Designing a minibinder against MntR

The target is MntR, a bacterial transcriptional regulator that responds to manganese. Its site is mostly helical, combining charged side chains with small and greasy ones, and extends into the loop at the end of the chain. All structures and binding outcomes here come from computation, not measurement.

Target sequence: MTRPPAAHRPDEGVDAEIHAEAHHKTREARRTELVEDYVELIAELIDRDGEARQVEIARRLGVAQPTVAKMLKRLSEDGLVHQRPYRGIFLTEAGHRLAEACHSRHEIVEAFLRAIGVSDAVARHDAEGIEHHVSQETLDAFARHVAAQVN

Starting binder sequence: DDDEERRRRFRQFRQLFYIAKNLFRAAKKDGGDLSEEDLKLLEKLFEELKNAAKHSDDEDDEEERRSIRTTLKRFKTVLKRARELLAARDAQ

Predicted starting complex, target first:
């Protein structure tokens, strides 16, 4: 009665492949979010303090400095930052463009949340939690909604 | 508190600019078909940005005033491009 046909076994292999693909996409999404968080923070620190330091990045993100060091190396390999000995952490042109895109997305989400009645402080907080997961189509819809309500 | 109100207005000013920039890019990306409705929204946003800039009372902050002027100039460029795209479409 329980003898699976050969189709079940190929179906099991297909299911594993689909599951593995879903895991790969999830890890890519989380990696992208983490990259964006770092680049956005680095841009903020340079803007605020004139420099971005590893210790402050670690403090702000709540992680150990070796973790920050590993990520900075990856960001450098990706062409988003560069580090100079004794001079600190800098964004490349690509890093600056990514930081600006992240900031733009945050502002649109925050404005949308306020437009539908969320308080200023809650909208700012929730926008930070939502912004990395908003598709471009959704962002466009948010922007049109806010623009239509401007008076 | 005047400083808190000024910061709120400046945030709203920047948000309106990002919204306008996104609308223009969306219209271009989705086949470049800028509607008259989209142009009206962009013009409405431009007027609100001008009003927000006029009500800024922080005349001692030259960097903020320069940032506001730069933002308005960029928006004006976006609006000019939107009008040109619509005019070129209508001339077809």
């Amino acid at each position: 009665m329980t003898r699976p046909p050969a189709a079940h076994r190929p179906d099991e292999g297909v299911d594993a492949e689909i599951h593995a693909e879903a895991h790969h996409k999830t890890r890519e999404a989380r990696r992208t979010e983490l990259v964006e968080d770092y680049v956005e923070l680095i841009a903020e620190l340079i803007d605020r303090d004139g420099e971005a330091r590893q210790v402050e990045i670690a403090r702000r993100l709540g992680v150990a400095q070796p973790t920050v060091a590993k990520m900075l190396k990856r960001l450098s390999e990706d062409g988003l930052v560069h580090q100079r000995p004794y001079r600190g952490i800098f964004l490349t042109e690509a890093g600056h463009r990514l930081a600006e895109a992240c900031h733009s997305r945050h502002e649109i989400v925050e404005a949308f949340l306020r437009a539908i009645g969320v308080s200023d402080a809650v909208a700012r907080h929730d926008a930070e939690g939502i912004e990395h997961h908003v598709s471009q189509e959704t962002l466009d819809a948010f922007a049109r909604h806010v623009a239509a309500q401007v008076n | 508190d005047d400083d808190e109100e000024r910061r709120r207005r400046f945030r709203q000013f920047r948000q309106l600019f990002y919204i306008a920039k996104n609308l223009f890019r969306a219209a271009k990306k989705d086949g470049g078909d800028l509607s008259e409705e989209d142009l009206k929204l962009l013009e409405k946003l431009f007027e609100e940005l001008k009003n927000a800039a006029k009500h800024s009372d922080d005349e001692d902050d030259e960097e903020e005033r320069r940032s506001i002027r730069t933002t308005l100039k960029r928006f004006k460029t976006v609006l000019k491009r939107a009008r040109e795209l619509l005019a070129a479409r209508d001339a077809q």

Below, residues numbered 100 and above are the target's, and lower numbers are the binder's. The binder meets the site with its first two helices. Each trial modifies the reference, the best design so far, and is compared with it. Substitutions are carried forward only when they yield a new reference.

Q: Is there any binding benefit from Y18R?

A: None. It is a large predicted liability. Y18, on the first helix, hydrogen-bonds to E100 and lies against H103, S104 and E107. With arginine, no reliable complex emerges. Despite the nearby acids, a flexible positive side chain apparently cannot replace the flat ring.

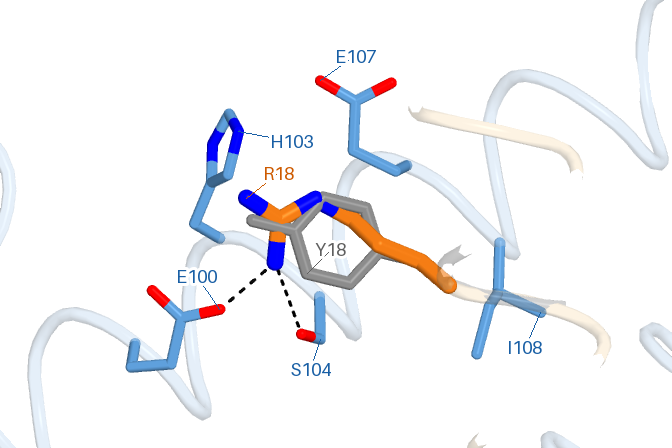
Y18R beside E100, H103, S104 and E107, with the old side chain gray, the new one orange and target residues blue. Only one of the repeated predictions is pictured each time, with dashes for its possible hydrogen bonds; the text goes by what most predictions agree on, which may be fewer bonds.

Q: Does E48Y weaken or strengthen the binder's grip?

A: It strengthens the predicted grip. E48, on the second helix, touches V150 and N151. Tyrosine touches only V150, which L16 now reaches too. A ring plausibly suits this greasy valine better than a carboxylate does. This design becomes the reference.

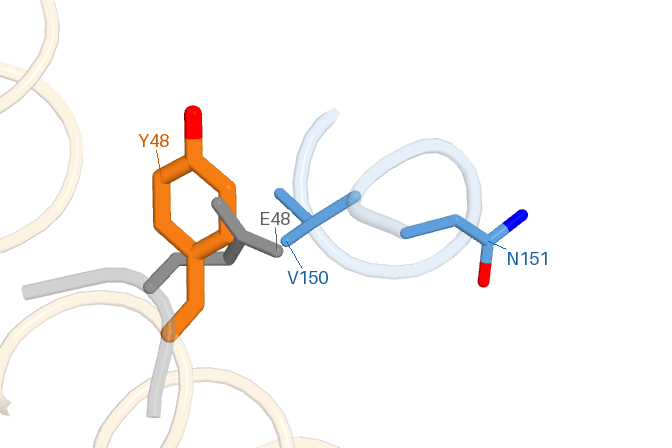
E48Y near V150 and N151.

Q: Is binding diminished in the variant with Y18S and I19F?

A: Yes, predicted binding is greatly diminished. In the reference, Y18 covers H103, S104 and E107, while I19 nestles against I108, A143 and V146. The variant finds no dependable placement. Serine gives up the ring and phenylalanine may crowd its neighbors, but their effects cannot be separated.

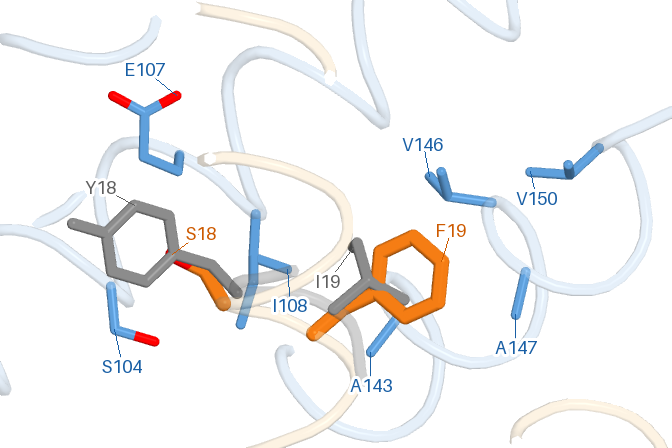
Y18S and I19F near S104, E107, I108, A143 and V146.

Q: Could L41Y boost affinity?

A: No, it lowers the computed affinity. L41, on the second helix, rests on A147 and A148. Tyrosine keeps these partners, but K44 loses its hydrogen bond to the A148 backbone. The larger ring may sit less snugly on this shallow surface.

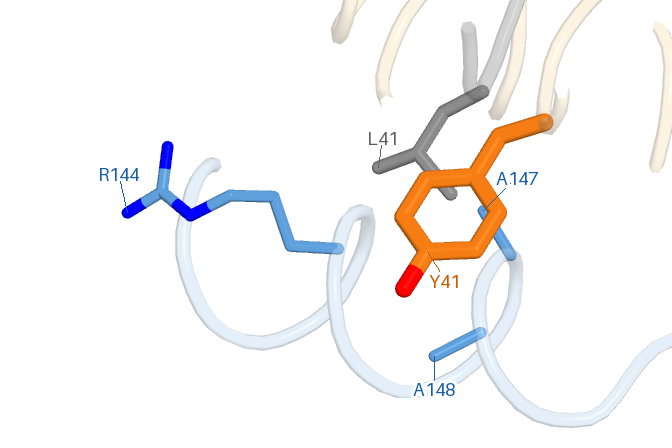
L41Y beside R144, A147 and A148.

Q: Would Q15R with L41A bind any differently from the reference?

A: Yes, far more weakly in the prediction. Q15, on the first helix, hydrogen-bonds to E107, E110 and R114, and L41 covers the two alanines. The variant has no convincing bound arrangement. Arginine cannot accept hydrogen bonds as glutamine does, and alanine offers little surface, so either could contribute.

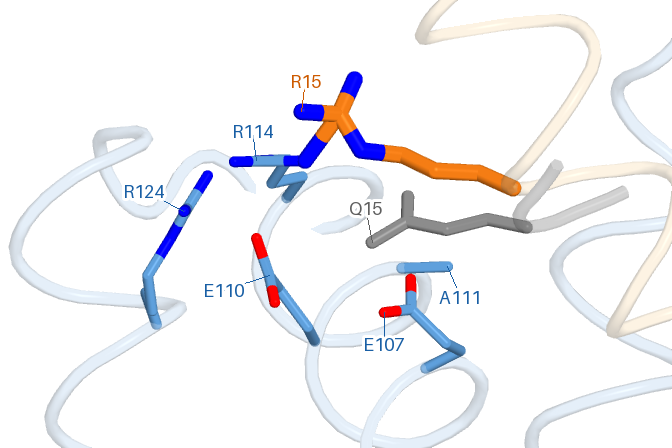
Q15R among E107, E110, A111 and R114.

Q: Does L45A bring any binding benefit?

A: No, it is a predicted liability. L45, on the second helix, presses against A147 and V150, whereas alanine only grazes V150. Y18 also swaps its hydrogen bond from H103 to E100, and Q15 loses its bond to E110. Reduced hydrophobic packing is the likely cost.

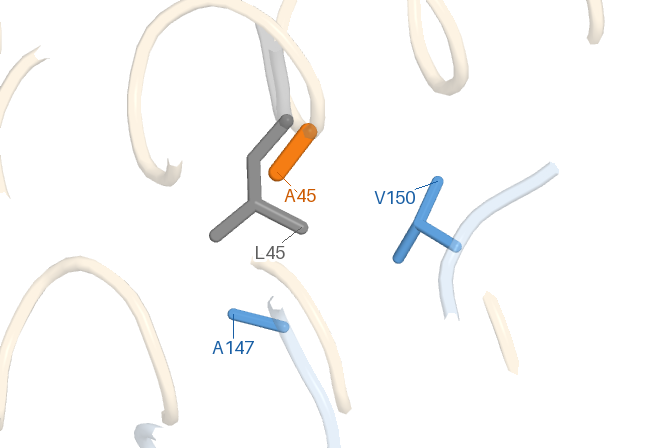
L45A near A147 and V150.

Q: Do R11G, Q15D and L45A together weaken or strengthen the grip?

A: They weaken the predicted grip severely. R11 forms a salt bridge with D120, although it also lies near the positive R114 and R124. With R11, Q15 and L45 replaced, no trustworthy complex forms. Glycine may loosen the first helix and aspartate may repel E107 and E110, adding to the cost of L45A.

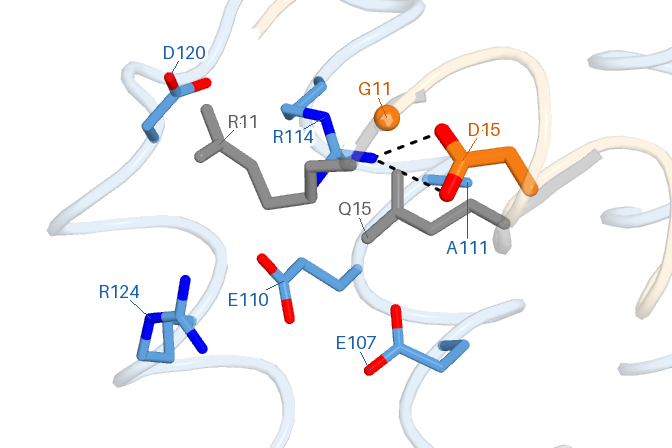
R11G and Q15D near E107, E110, R114, D120 and R124.

Q: Is binding diminished by L41V with Y48F?

A: Yes, modelled binding is diminished. The shorter valine keeps A147 but loses A148, while phenylalanine still touches V150. The hydrogen bonds from Y18 to H103 and from K44 to the A148 backbone disappear. Lost reach at position 41 is a plausible cause, though the missing hydroxyl at 48 may also matter.

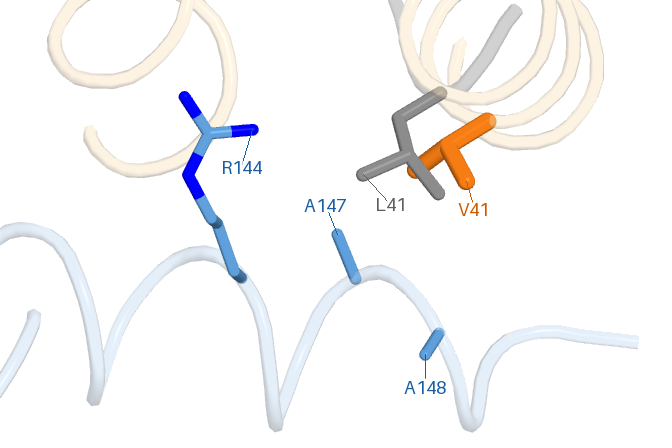
L41V beside R144, A147 and A148.

Q: Could L16R with Y48F boost affinity?

A: No, the pair is expected to reduce it. Both positions still touch V150, but Y18 again loses its bond to H103. Arginine brings charge to a greasy contact, which may be unfavorable. Y48F is never tested alone, so its share is unknown.

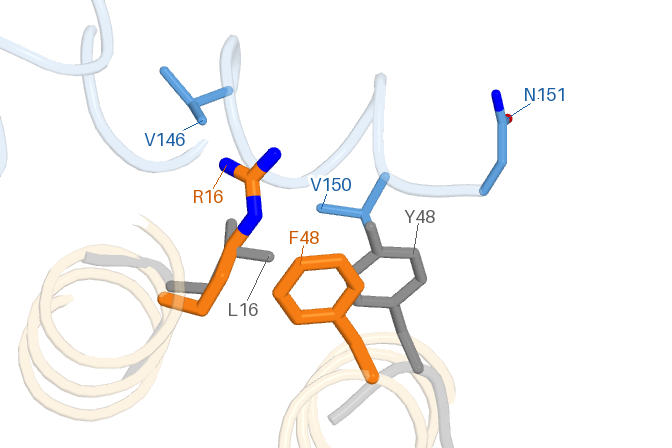
L16R and Y48F around V146, V150 and N151.

Q: Would I19Y make the binder bind any differently?

A: Yes, much more weakly by prediction. Isoleucine fits among I108, A143 and V146, but tyrosine leaves no credible docking. Together with the variant containing I19F, this suggests too little room for an aromatic ring.

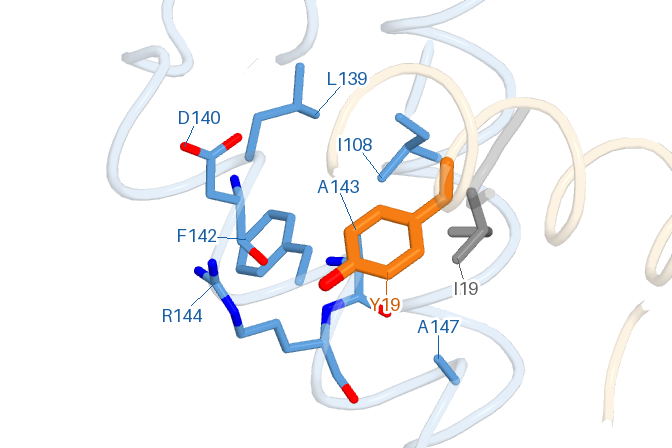
I19Y laid onto the earlier design's pose, near I108, L139, D140 and A143.

Q: Is there any binding benefit from I19V, N22H and K29R together?

A: Yes, a predicted benefit. On the first helix, valine keeps A143 and V146 but releases I108. Histidine retains asparagine's packing on I108 and A143 and its hydrogen bond to D140, loses the bond to Q136, and adds L139. Unlike K29, R29 reaches the target, touching Q136 and forming a salt bridge with D140. The smaller valine may make room for histidine, but no single substitution can be credited. All three enter the reference.

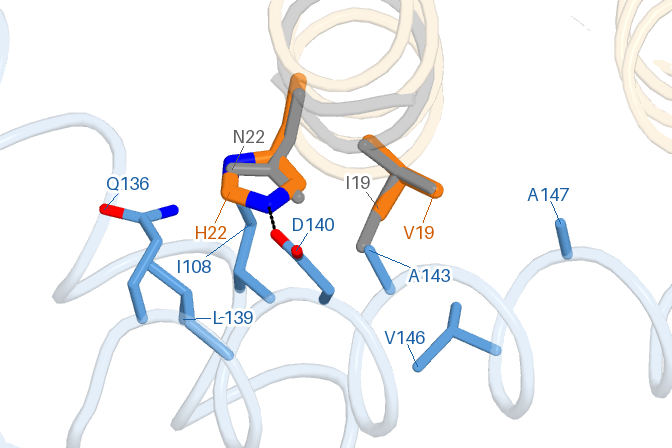
I19V and N22H among I108, L139, D140, A143 and V146.

Q: Do R6K and F10A weaken or strengthen the grip?

A: They strengthen it in the model. Neither first-helix position contacts the target steadily, before or after. R29 even loses Q136 and D140, and L45 loses A147, so the contacts do not explain the gain. This design becomes the reference.

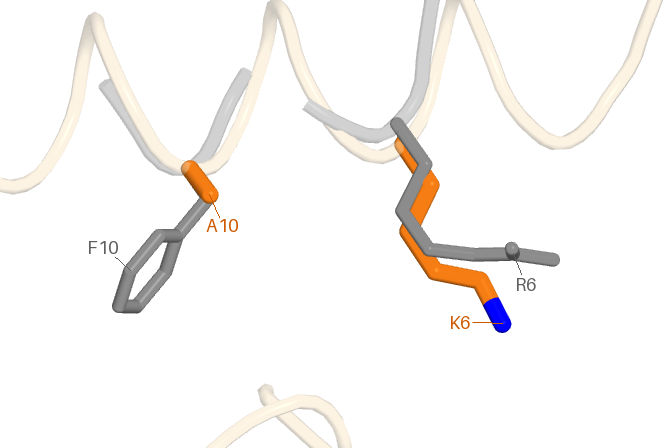
R6K and F10A, with no target residue close enough to be drawn.

Q: Is binding diminished in the A26M variant?

A: Yes, computed binding is diminished. A26, on the first helix, has no lasting target contact, whereas methionine lies against D140 and R144. R29 regains its salt bridge, L41 reaches R144, and K44 bonds to the A148 backbone. The added contacts do not account for the decline, though a greasy side chain may suit these charged partners poorly.

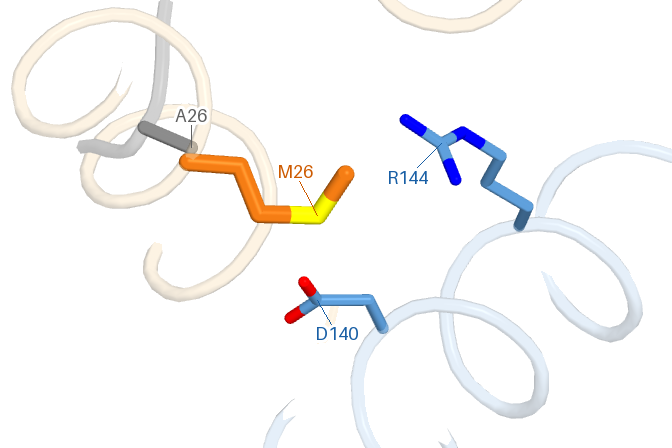
A26M beside D140 and R144.

Q: Could Q15Y, K21Y and L23F together boost affinity?

A: No, predicted affinity falls sharply. Y15 keeps the hydrogen bond to E110 but loses those to E107 and R114. Y21 trades lysine's salt bridge with E100 for a hydrogen bond and packing on E100 and S104. F23, like leucine, touches A143 and R144. Elsewhere, R14 gains a salt bridge with E107, while R8 loses its own with D120. The rings probably disrupt the first helix's polar network, though none is tested alone.

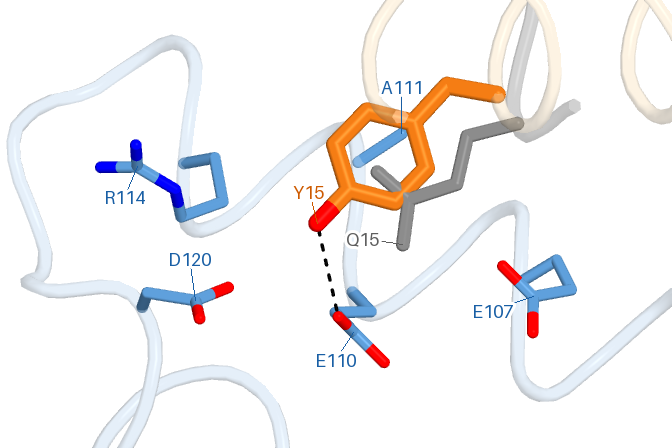
Q15Y among E107, E110, A111 and R114.

Q: Would D38N bind any differently from the reference?

A: Yes, more weakly as modelled. D38, on the second helix, forms a salt bridge with R144, which the neutral asparagine only brushes. R11 gains a salt bridge with E110 and L45 settles on V150, but these evidently do not compensate. Since the two side chains are similar in size, charge seems to be what matters.

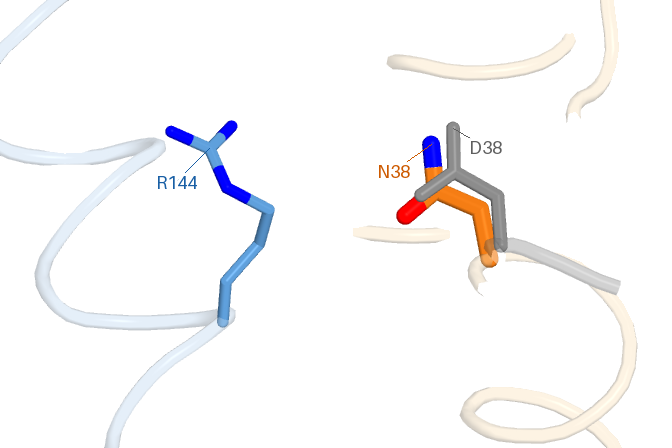
D38N beside R144.

Q: Is there any binding benefit from D38N with A52L?

A: None. The pair is a predicted liability. The salt bridge with R144 is lost again, and position 52, on the second helix, makes no steady contact as either alanine or leucine. R29 recovers Q136 and D140, and K44 bonds to the A148 backbone, without rescuing the design.

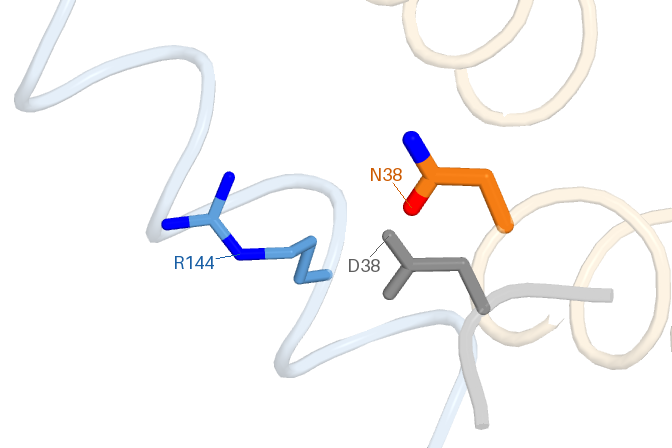
D38N and the target's R144.

The best design overall carries R6K, F10A, I19V, N22H, K29R and E48Y. It is predicted to bind far better than the start, with a confidently modelled interface.

Final binder sequence: DDDEEKRRRARQFRQLFYVAKHLFRAAKRDGGDLSEEDLKLLEKLFEYLKNAAKHSDDEDDEEERRSIRTTLKRFKTVLKRARELLAARDAQ

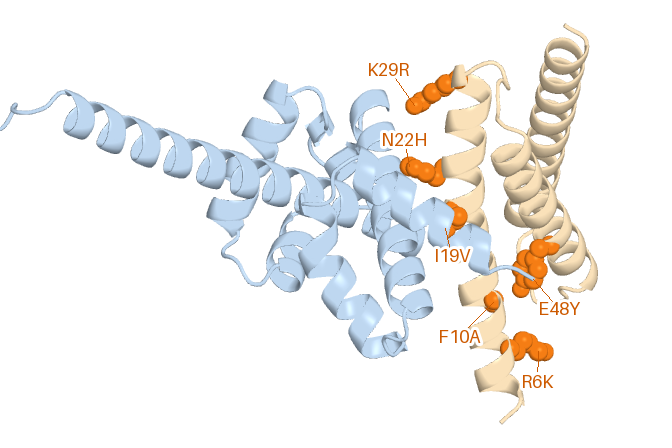
The final complex, with the target pale blue, the binder pale orange and side chains that differ from the start as orange spheres.

For this target, the predictions favor a first helix with glutamine at 15, bonding to E107, E110 and R114, and tyrosine at 18, covering H103, S104 and E107. Position 19 suits a compact aliphatic side chain against A143 and V146, with histidine at 22 reaching I108, L139 and D140. The best design also keeps leucines at 16 and 23, and salt bridges from R8 to D120 and K21 to E100. On the second helix, the predictions favor aspartate at 38 opposite R144, leucines at 41 and 45, and tyrosine at 48 against V150.

They disfavor rings at 19, replacing Q15 or Y18, resizing L41, shortening L45, neutralizing D38 and placing methionine at 26, although some of this evidence comes only from combined substitutions. Extra contacts alone do not ensure better predicted binding.